Client: Which surface of the target does this nanobody cover? The target is a Streptomyces 4'-phosphopantetheinyl transferase domain-containing protein.

Target sequence: MTATATAPAPTVVGQDRLDLWLIATPGPDTVRDRLDTSELDAAERKRTASFIRPSDAATYATAHIALRRLLGAYLGRPPQDVTFVREPCPGCQGTHGRPAVAHPDPPLHFSLSHSHGMVLVGVAGRTVGVDVERLPRPQTVAVCTPALHAQEREELDALPPPDRQAAFGQLWTRKEAFLKGLGTGLGRSPAADYLGADPARRPAGWTLLDIPGGPRHHAAAALLGDPPVTTTVRRLPARALLPGAAAPDVRADAGPAL

Starting nanobody: QVQLVESGGGMVQPGGSLRLSCAASGFTFSISAMSWVRRAPGKGPEWVSTIIGSGNLKSYADSVKGRFTISRDNAKNTLYLQMNSLKPEDTALYYCARHKRFFSDDEYDHWGQGTQVTVSS

Predicted complex (target, then binder):
Amino acid sequence: MTATATAPAPTVVGQDRLDLWLIATPGPDTVRDRLDTSELDAAERKRTASFIRPSDAATYATAHIALRRLLGAYLGRPPQDVTFVREPCPGCQGTHGRPAVAHPDPPLHFSLSHSHGMVLVGVAGRTVGVDVERLPRPQTVAVCTPALHAQEREELDALPPPDRQAAFGQLWTRKEAFLKGLGTGLGRSPAADYLGADPARRPAGWTLLDIPGGPRHHAAAALLGDPPVTTTVRRLPARALLPGAAAPDVRADAGPAL
Amino acid sequence: QVQLVESGGGMVQPGGSLRLSCAASGFTFSISAMSWVRRAPGKGPEWVSTIIGSGNLKSYADSVKGRFTISRDNAKNTLYLQMNSLKPEDTALYYCARHKRFFSDDEYDHWGQGTQVTVSS
Repeated sequence: MTATATAPAPTVVGQDRLDLWLIATPGPDTVRDRLDTSELDAAERKRTASFIRPSDAATYATAHIALRRLLGAYLGRPPQDVTFVREPCPGCQGTHGRPAVAHPDPPLHFSLSHSHGMVLVGVAGRTVGVDVERLPRPQTVAVCTPALHAQEREELDALPPPDRQAAFGQLWTRKEAFLKGLGTGLGRSPAADYLGADPARRPAGWTLLDIPGGPRHHAAAALLGDPPVTTTVRRLPARALLPGAAAPDVRADAGPAL
Repeated sequence: QVQLVESGGGMVQPGGSLRLSCAASGFTFSISAMSWVRRAPGKGPEWVSTIIGSGNLKSYADSVKGRFTISRDNAKNTLYLQMNSLKPEDTALYYCARHKRFFSDDEYDHWGQGTQVTVSS
């Protein structure tokens, strides 16, 4: 199937909707060698070629093809015509800020995360951050725990030892989604904000959602302001990224509810 | 454009020392976690050391603890690896790598071209 007829109509996300998309990286013998990289720009193709590990290159390419096809569907543009810019970095005003769509019409915000074979894309009408992480290894827990908010450490320490790594993983992923949503990147200390188990103590003015990431991942979203009326979590199969695949259906009533 | 350029590699005898540098540009270096990763001939990438953006937390692979020291100079956008008591097993191409976030377990979004370290008698 090809998306070659009339350009699709844009889909307005609005202030009350949060769309979340999960994409698993294709396996080495299924669709990986047939991914349609023709839609990537020169910088994205250069980045794909720069990875030392083929699996990292495949994850990057999968993430960016998926991002372009999804954003193209929301914007009513061919995937190759989606143009990205960087928001100014809050600390230096350089070109390292959060990625955004150039001239989005209709307006939209997005966030992209990928980790160890899983891709998460969030699309909203307001500021959004998303994060996906594999289940943490003990080294990750050991390195990152000293950097947590004091109350977060206390909550982890109160858990039975077998439960701590999963609880850390959910907490850390929530924190990363929040920091991406703030747009300050890593400049804000992970210790500065409480993102722990008590929702009432989390930062005012933000909605934090734990997202099912599958059996080997944690996922989370941070949305500026009040909870959305509608949150969807949908999977985009890897075959949807092949040449000739139909454009993703991004309408609110097209996918299963969360 | 994010760029990472390693330097300081070379040939050295066992027991010797080298200091690697990685010049960073095109991003806010001071907030990014950075790692050294090495690839020995015929082997896959092996993590060596990580330092967070502030420099306050550092970690090392067991194979290099006590011999290697990671550091950073955020005013000069430069990452360092001081390698002492070098062994033939340390022979590898050493890459500077940027983490995607504060710390990401074995996940890097940008790599340098690498600098060769050769330890031989």

Consultant: It covers the target's acidic patch at D131 and E133, a largely nonpolar area around C144, W172 and P190, and basic residues including R53 and R137. Numbering is sequential along each chain, without an antibody scheme. All structures and binding effects here are computed, and none is a measurement.

Client: Take the best design at any point as the template. What about S32F with R101L?

Consultant: The binder's S32, in CDR1, grazes target L186, while R101, in CDR3, forms salt bridges with target D131 and E133 and lies against E176. This mutant is predicted to impair binding severely, and no reliable pose emerges. Leucine cannot pair with those acids, but either swap could be responsible.

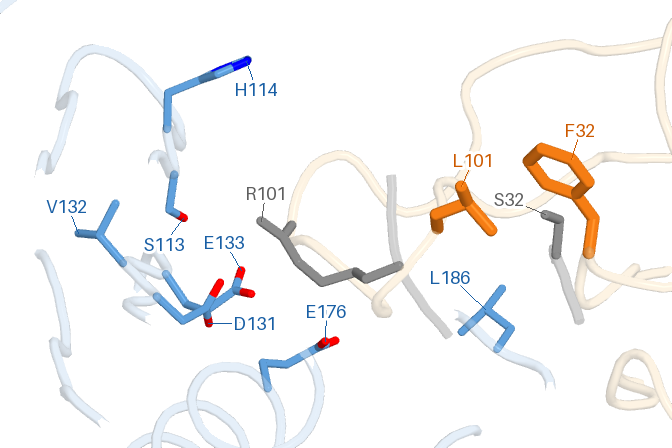
R101L and S32F near target D131, E133 and L186, with old side chains gray, new ones orange and target residues blue. Here and below, any dashes link polar atoms that lie close in one sampled model; a bond that most other predictions lack is treated as absent in the text.

Client: How does T28Y with D105E fare?

Consultant: T28, in CDR1, hardly reaches target H96, and D105, in CDR3, pairs with target R134 and R137. The mutant is expected to be a weaker binder. Y28 meets target S189, E105 keeps the salt bridges, and binder R39 and Y108 gain contacts with target I52 and R53, respectively. The contacts don't explain the decline.

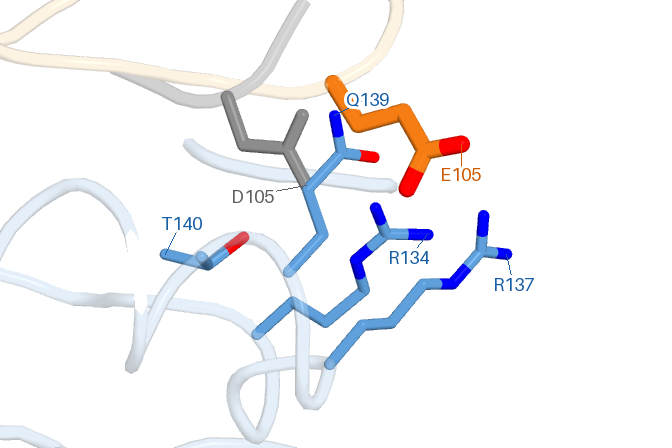
D105E beside target R134, R137, Q139 and T140.

Client: And F103L with D106P, both in CDR3?

Consultant: F103 rests on target T140, V143 and C144. D106 holds target R53 through a salt bridge and a backbone hydrogen bond. The pair is predicted to impair binding greatly, leaving the pose uncertain. Proline removes the charge and restricts the backbone, which may matter, though the smaller leucine could also contribute.

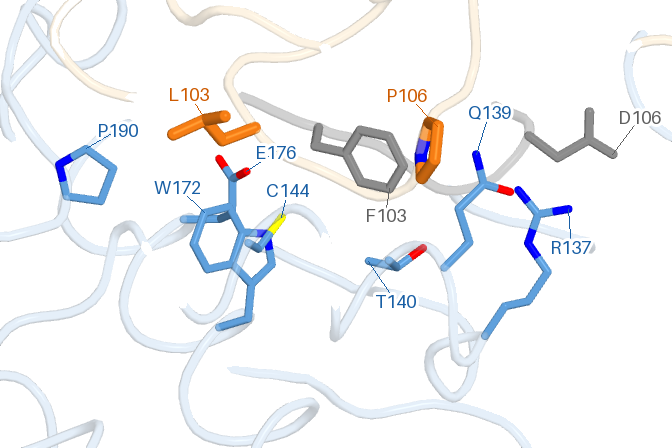
F103L and D106P with target R137, T140, C144 and W172.

Client: What happens with S32M and D105Y?

Consultant: S32 has only its light touch on target L186, whereas D105 bridges to target R134 and R137. A much weaker binder is expected, with no dependable placement. A bulky, neutral ring may suit those arginines poorly, but its effect can't be separated from the methionine's.

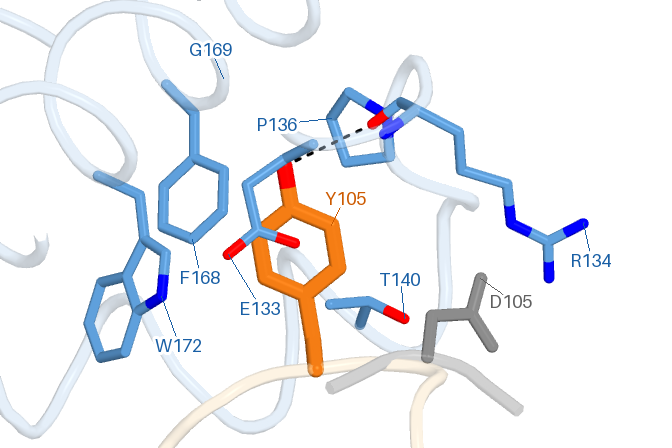
D105Y among target R134, P136, T140 and W172.

Client: Suppose CDR3 takes F102R and H110D.

Consultant: F102 sits against target C144, A147, W172 and P190, and H110 against target R47. These swaps are predicted to impair binding sharply, and the new contacts can't be assigned. One possible cost is bringing arginine's charge into largely nonpolar surroundings.

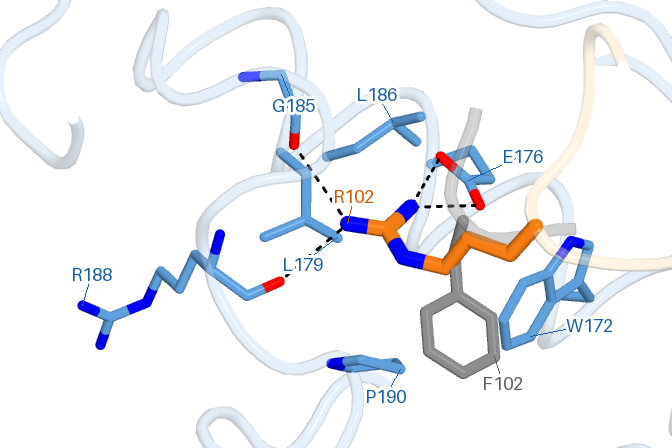
F102R near target W172, E176, L179 and P190.

Client: What of K100N with F103I?

Consultant: K100, in CDR3, hydrogen-bonds to target H114, including its backbone, and F103 covers target T140, V143 and C144. The mutant is expected to be a far weaker binder and has no trustworthy pose. Asparagine lacks lysine's reach and charge, and isoleucine lacks the aromatic face, so either loss might matter.

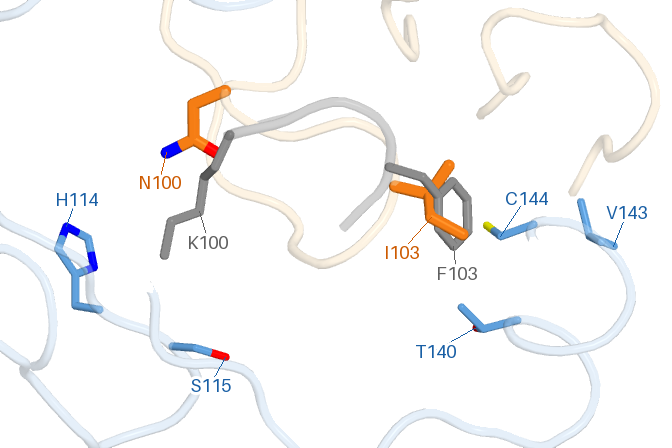
K100N and F103I with target H114, T140, V143 and C144.

Client: How about R101H with E107S?

Consultant: R101 pairs with target D131 and E133. E107, also in CDR3, hydrogen-bonds to target S115 and H116, close to the like charge of E133. The combination is predicted to impair binding heavily, with no clear pose. Mostly neutral histidine probably forfeits the salt bridges, and serine may fall short of glutamate's partners.

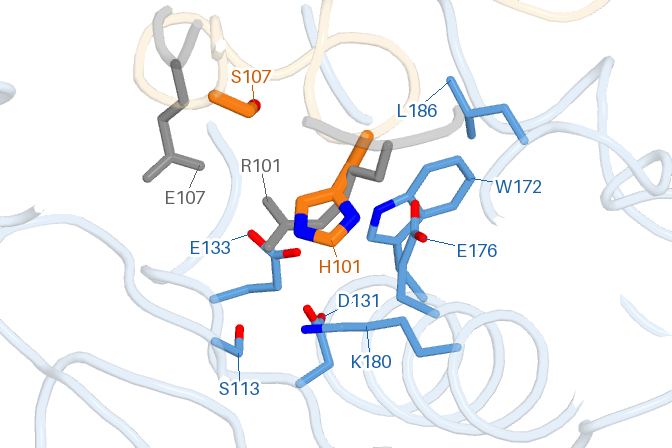
R101H and E107S near target S113, D131, E133 and E176.

Client: And I52R with R101G?

Consultant: The binder's I52, in CDR2, has no consistent target contact, while R101 has those salt bridges to the acidic patch. This mutant is expected to be a much stronger binder and becomes the template. R52 lies against target C144, and G101 just brushes target E176. Binder K100 gains a salt bridge to target E133 and a hydrogen bond to the V132 backbone. Binder F103 trades target T140 for L148, F102 leaves target W172, and D105 loses its bridge to target R134.

Glycine may give the loop room to rearrange so that K100 serves the acidic patch, which leucine and histidine might not allow. Neither swap is isolated, however, so the gain belongs to the pair.

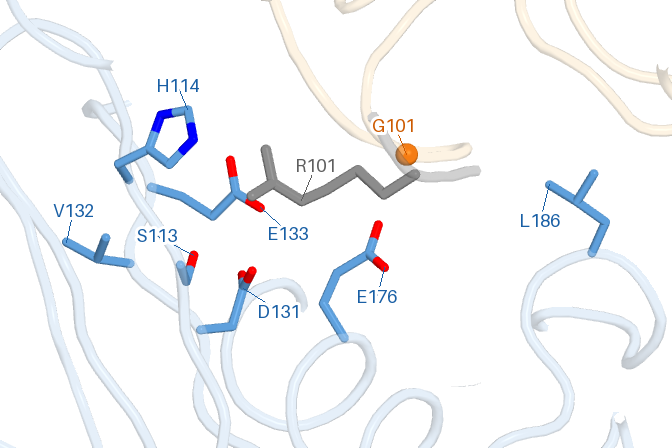
R101G with target D131, V132, E133 and E176.

Client: On that template, what do F102Q and D109S do?

Consultant: F102 now rests on target P190, and D109, in CDR3, hydrogen-bonds through its backbone to target R47. The swaps are predicted to improve binding, and both join the template. Q102 lies against target G187, hydrogen-bonds to the backbone of target R188 and uses its own backbone to bond to target E176. S109 keeps the R47 bond, and binder K100 adds a salt bridge to target D131. Neutral, polar glutamine plausibly suits the available backbone of this target loop, although D109S may contribute.

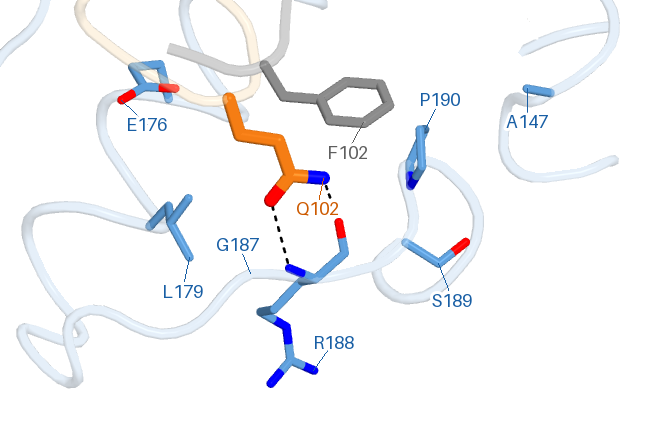
F102Q beside target E176, G187, R188 and P190.

Client: What about Q102W with S104R?

Consultant: Q102 has those contacts with target E176, G187 and R188, while S104, in CDR3, skims target E133, W172 and E176. A weaker binder is expected. W102 settles against target C144, A147, W172 and P190. R104 bridges to target D131 and E133 and hydrogen-bonds to S113 and the H114 and V132 backbones. Binder K100 gains a bond to target H114 but loses S113 and D131, and binder I31 loses target G187. Arginine may compete with K100 for the same site, while tryptophan gives up glutamine's hydrogen bonds.

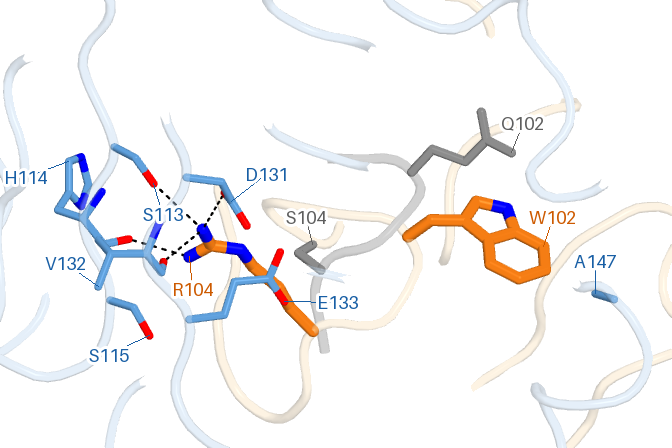
Q102W and S104R with target S113, D131, E133 and A147.

Client: How does K58M with F103E compare?

Consultant: K58, in CDR2, only grazes target V143. In this template, F103 nestles among target W172, K175, E176, L179 and P190, its backbone hydrogen-bonding to W172 and E176. The mutant is predicted to impair binding, and it adopts a different pose. M58 has no lasting contact, and E103 lies against target R137. Glutamate probably fits poorly in the ring's former site, which is largely nonpolar and already includes an acid.

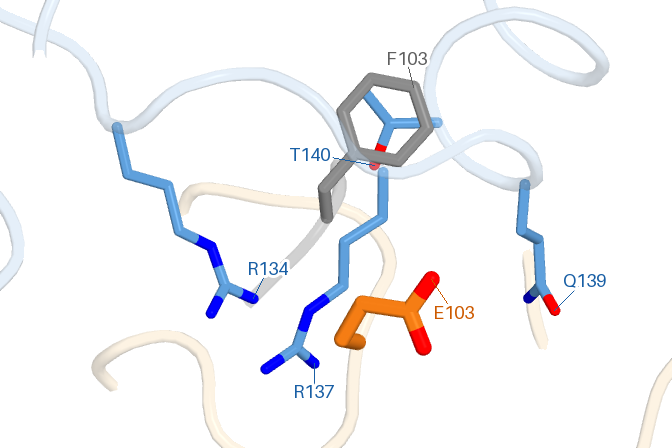
F103E near target R134, R137, Q139 and T140, with the template overlaid on the mutant's pose.

Client: And F103S with Y108V?

Consultant: F103 occupies that same site by target W172, and Y108, in CDR3, leans on target R53. This is expected to be a far weaker binder, without a credible pose. Both swaps replace rings with small side chains, likely sacrificing packing.

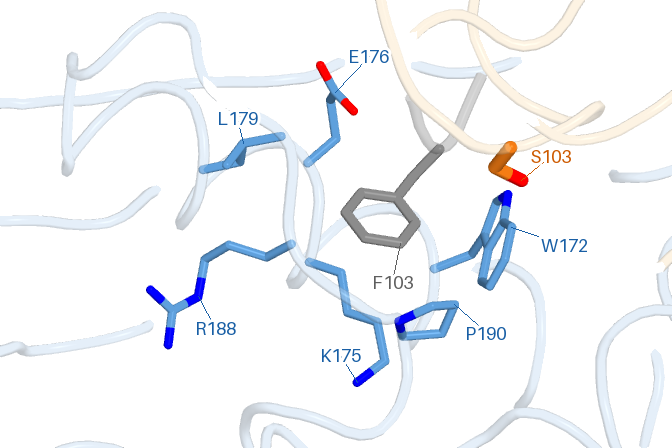
F103S, overlaid on the template's pose, among target W172, K175, L179 and P190.

Client: What if Q102L comes with F103L?

Consultant: Q102 hydrogen-bonds to target E176 and R188, and F103 fills the space by target W172, L179 and P190. The swaps are predicted to impair binding greatly, and the placement is unresolved. Leucine lacks both glutamine's polar tip and phenylalanine's flat ring, suggesting that hydrophobicity alone is insufficient here.

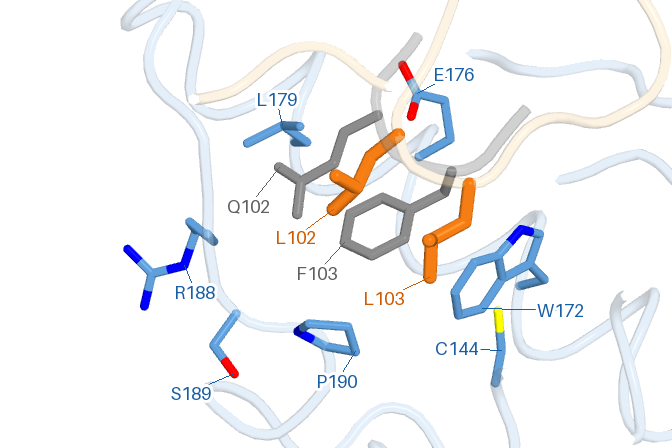
Q102L and F103L, overlaid on the template's pose, near target W172, E176, R188 and P190.

Client: What do I31E and E107T do?

Consultant: I31, in CDR1, lies against target L186 and G187, and E107 hydrogen-bonds to target S115 and H116. The mutant is expected to be a stronger binder, and both swaps are kept. E31 touches the same residues as isoleucine, while T107 retains target S115 but loses the H116 bond. Removing a negative charge near target E133 may help, but the contacts don't settle it. Serine also removes that charge, though in a different template and alongside R101H.

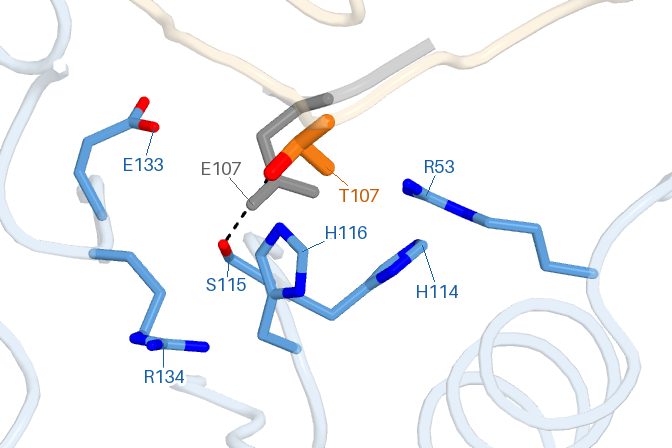
E107T beside target S115, H116 and E133.

Client: Which design comes out best overall?

Consultant: The one carrying I31E, I52R, R101G, F102Q, E107T and D109S. It is expected to be a much stronger binder than the start, and its interface is predicted with confidence.

Final nanobody: QVQLVESGGGMVQPGGSLRLSCAASGFTFSESAMSWVRRAPGKGPEWVSTIRGSGNLKSYADSVKGRFTISRDNAKNTLYLQMNSLKPEDTALYYCARHKGQFSDDTYSHWGQGTQVTVSS

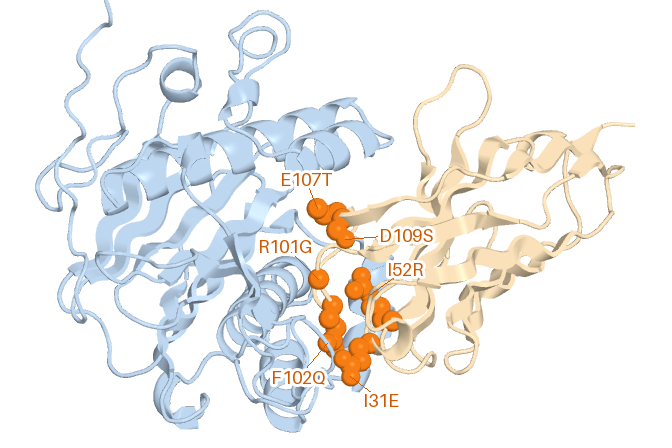
The whole final complex, with the target pale blue, the binder pale orange and side chains that differ from the start as orange spheres.

Client: So what does this target want from a binder?

Consultant: The predictions favor an interface carried by CDR3. Binder K100 supplies a long, positive side chain for target D131 and E133, with glycine beside it at 101. Position 102 suits a neutral hydrogen-bonding residue for the target R188 backbone, and 103 an aromatic ring against target W172, L179 and P190. Aspartates at 105 and 106 meet target R137 and R53, while threonine at 107 bonds to target S115.

Around that core, binder Y108 and W111 cover target R53, S109 and H110 meet target R47, R52 now rests on target W172, and E31 on target L186 and G187.

Because the swaps come in pairs, individual preferences remain inferences. Still, the predictions argue against shortening binder K100, crowding it with arginine at 104, removing the ring at 103, or replacing the aspartates at 105 and 106.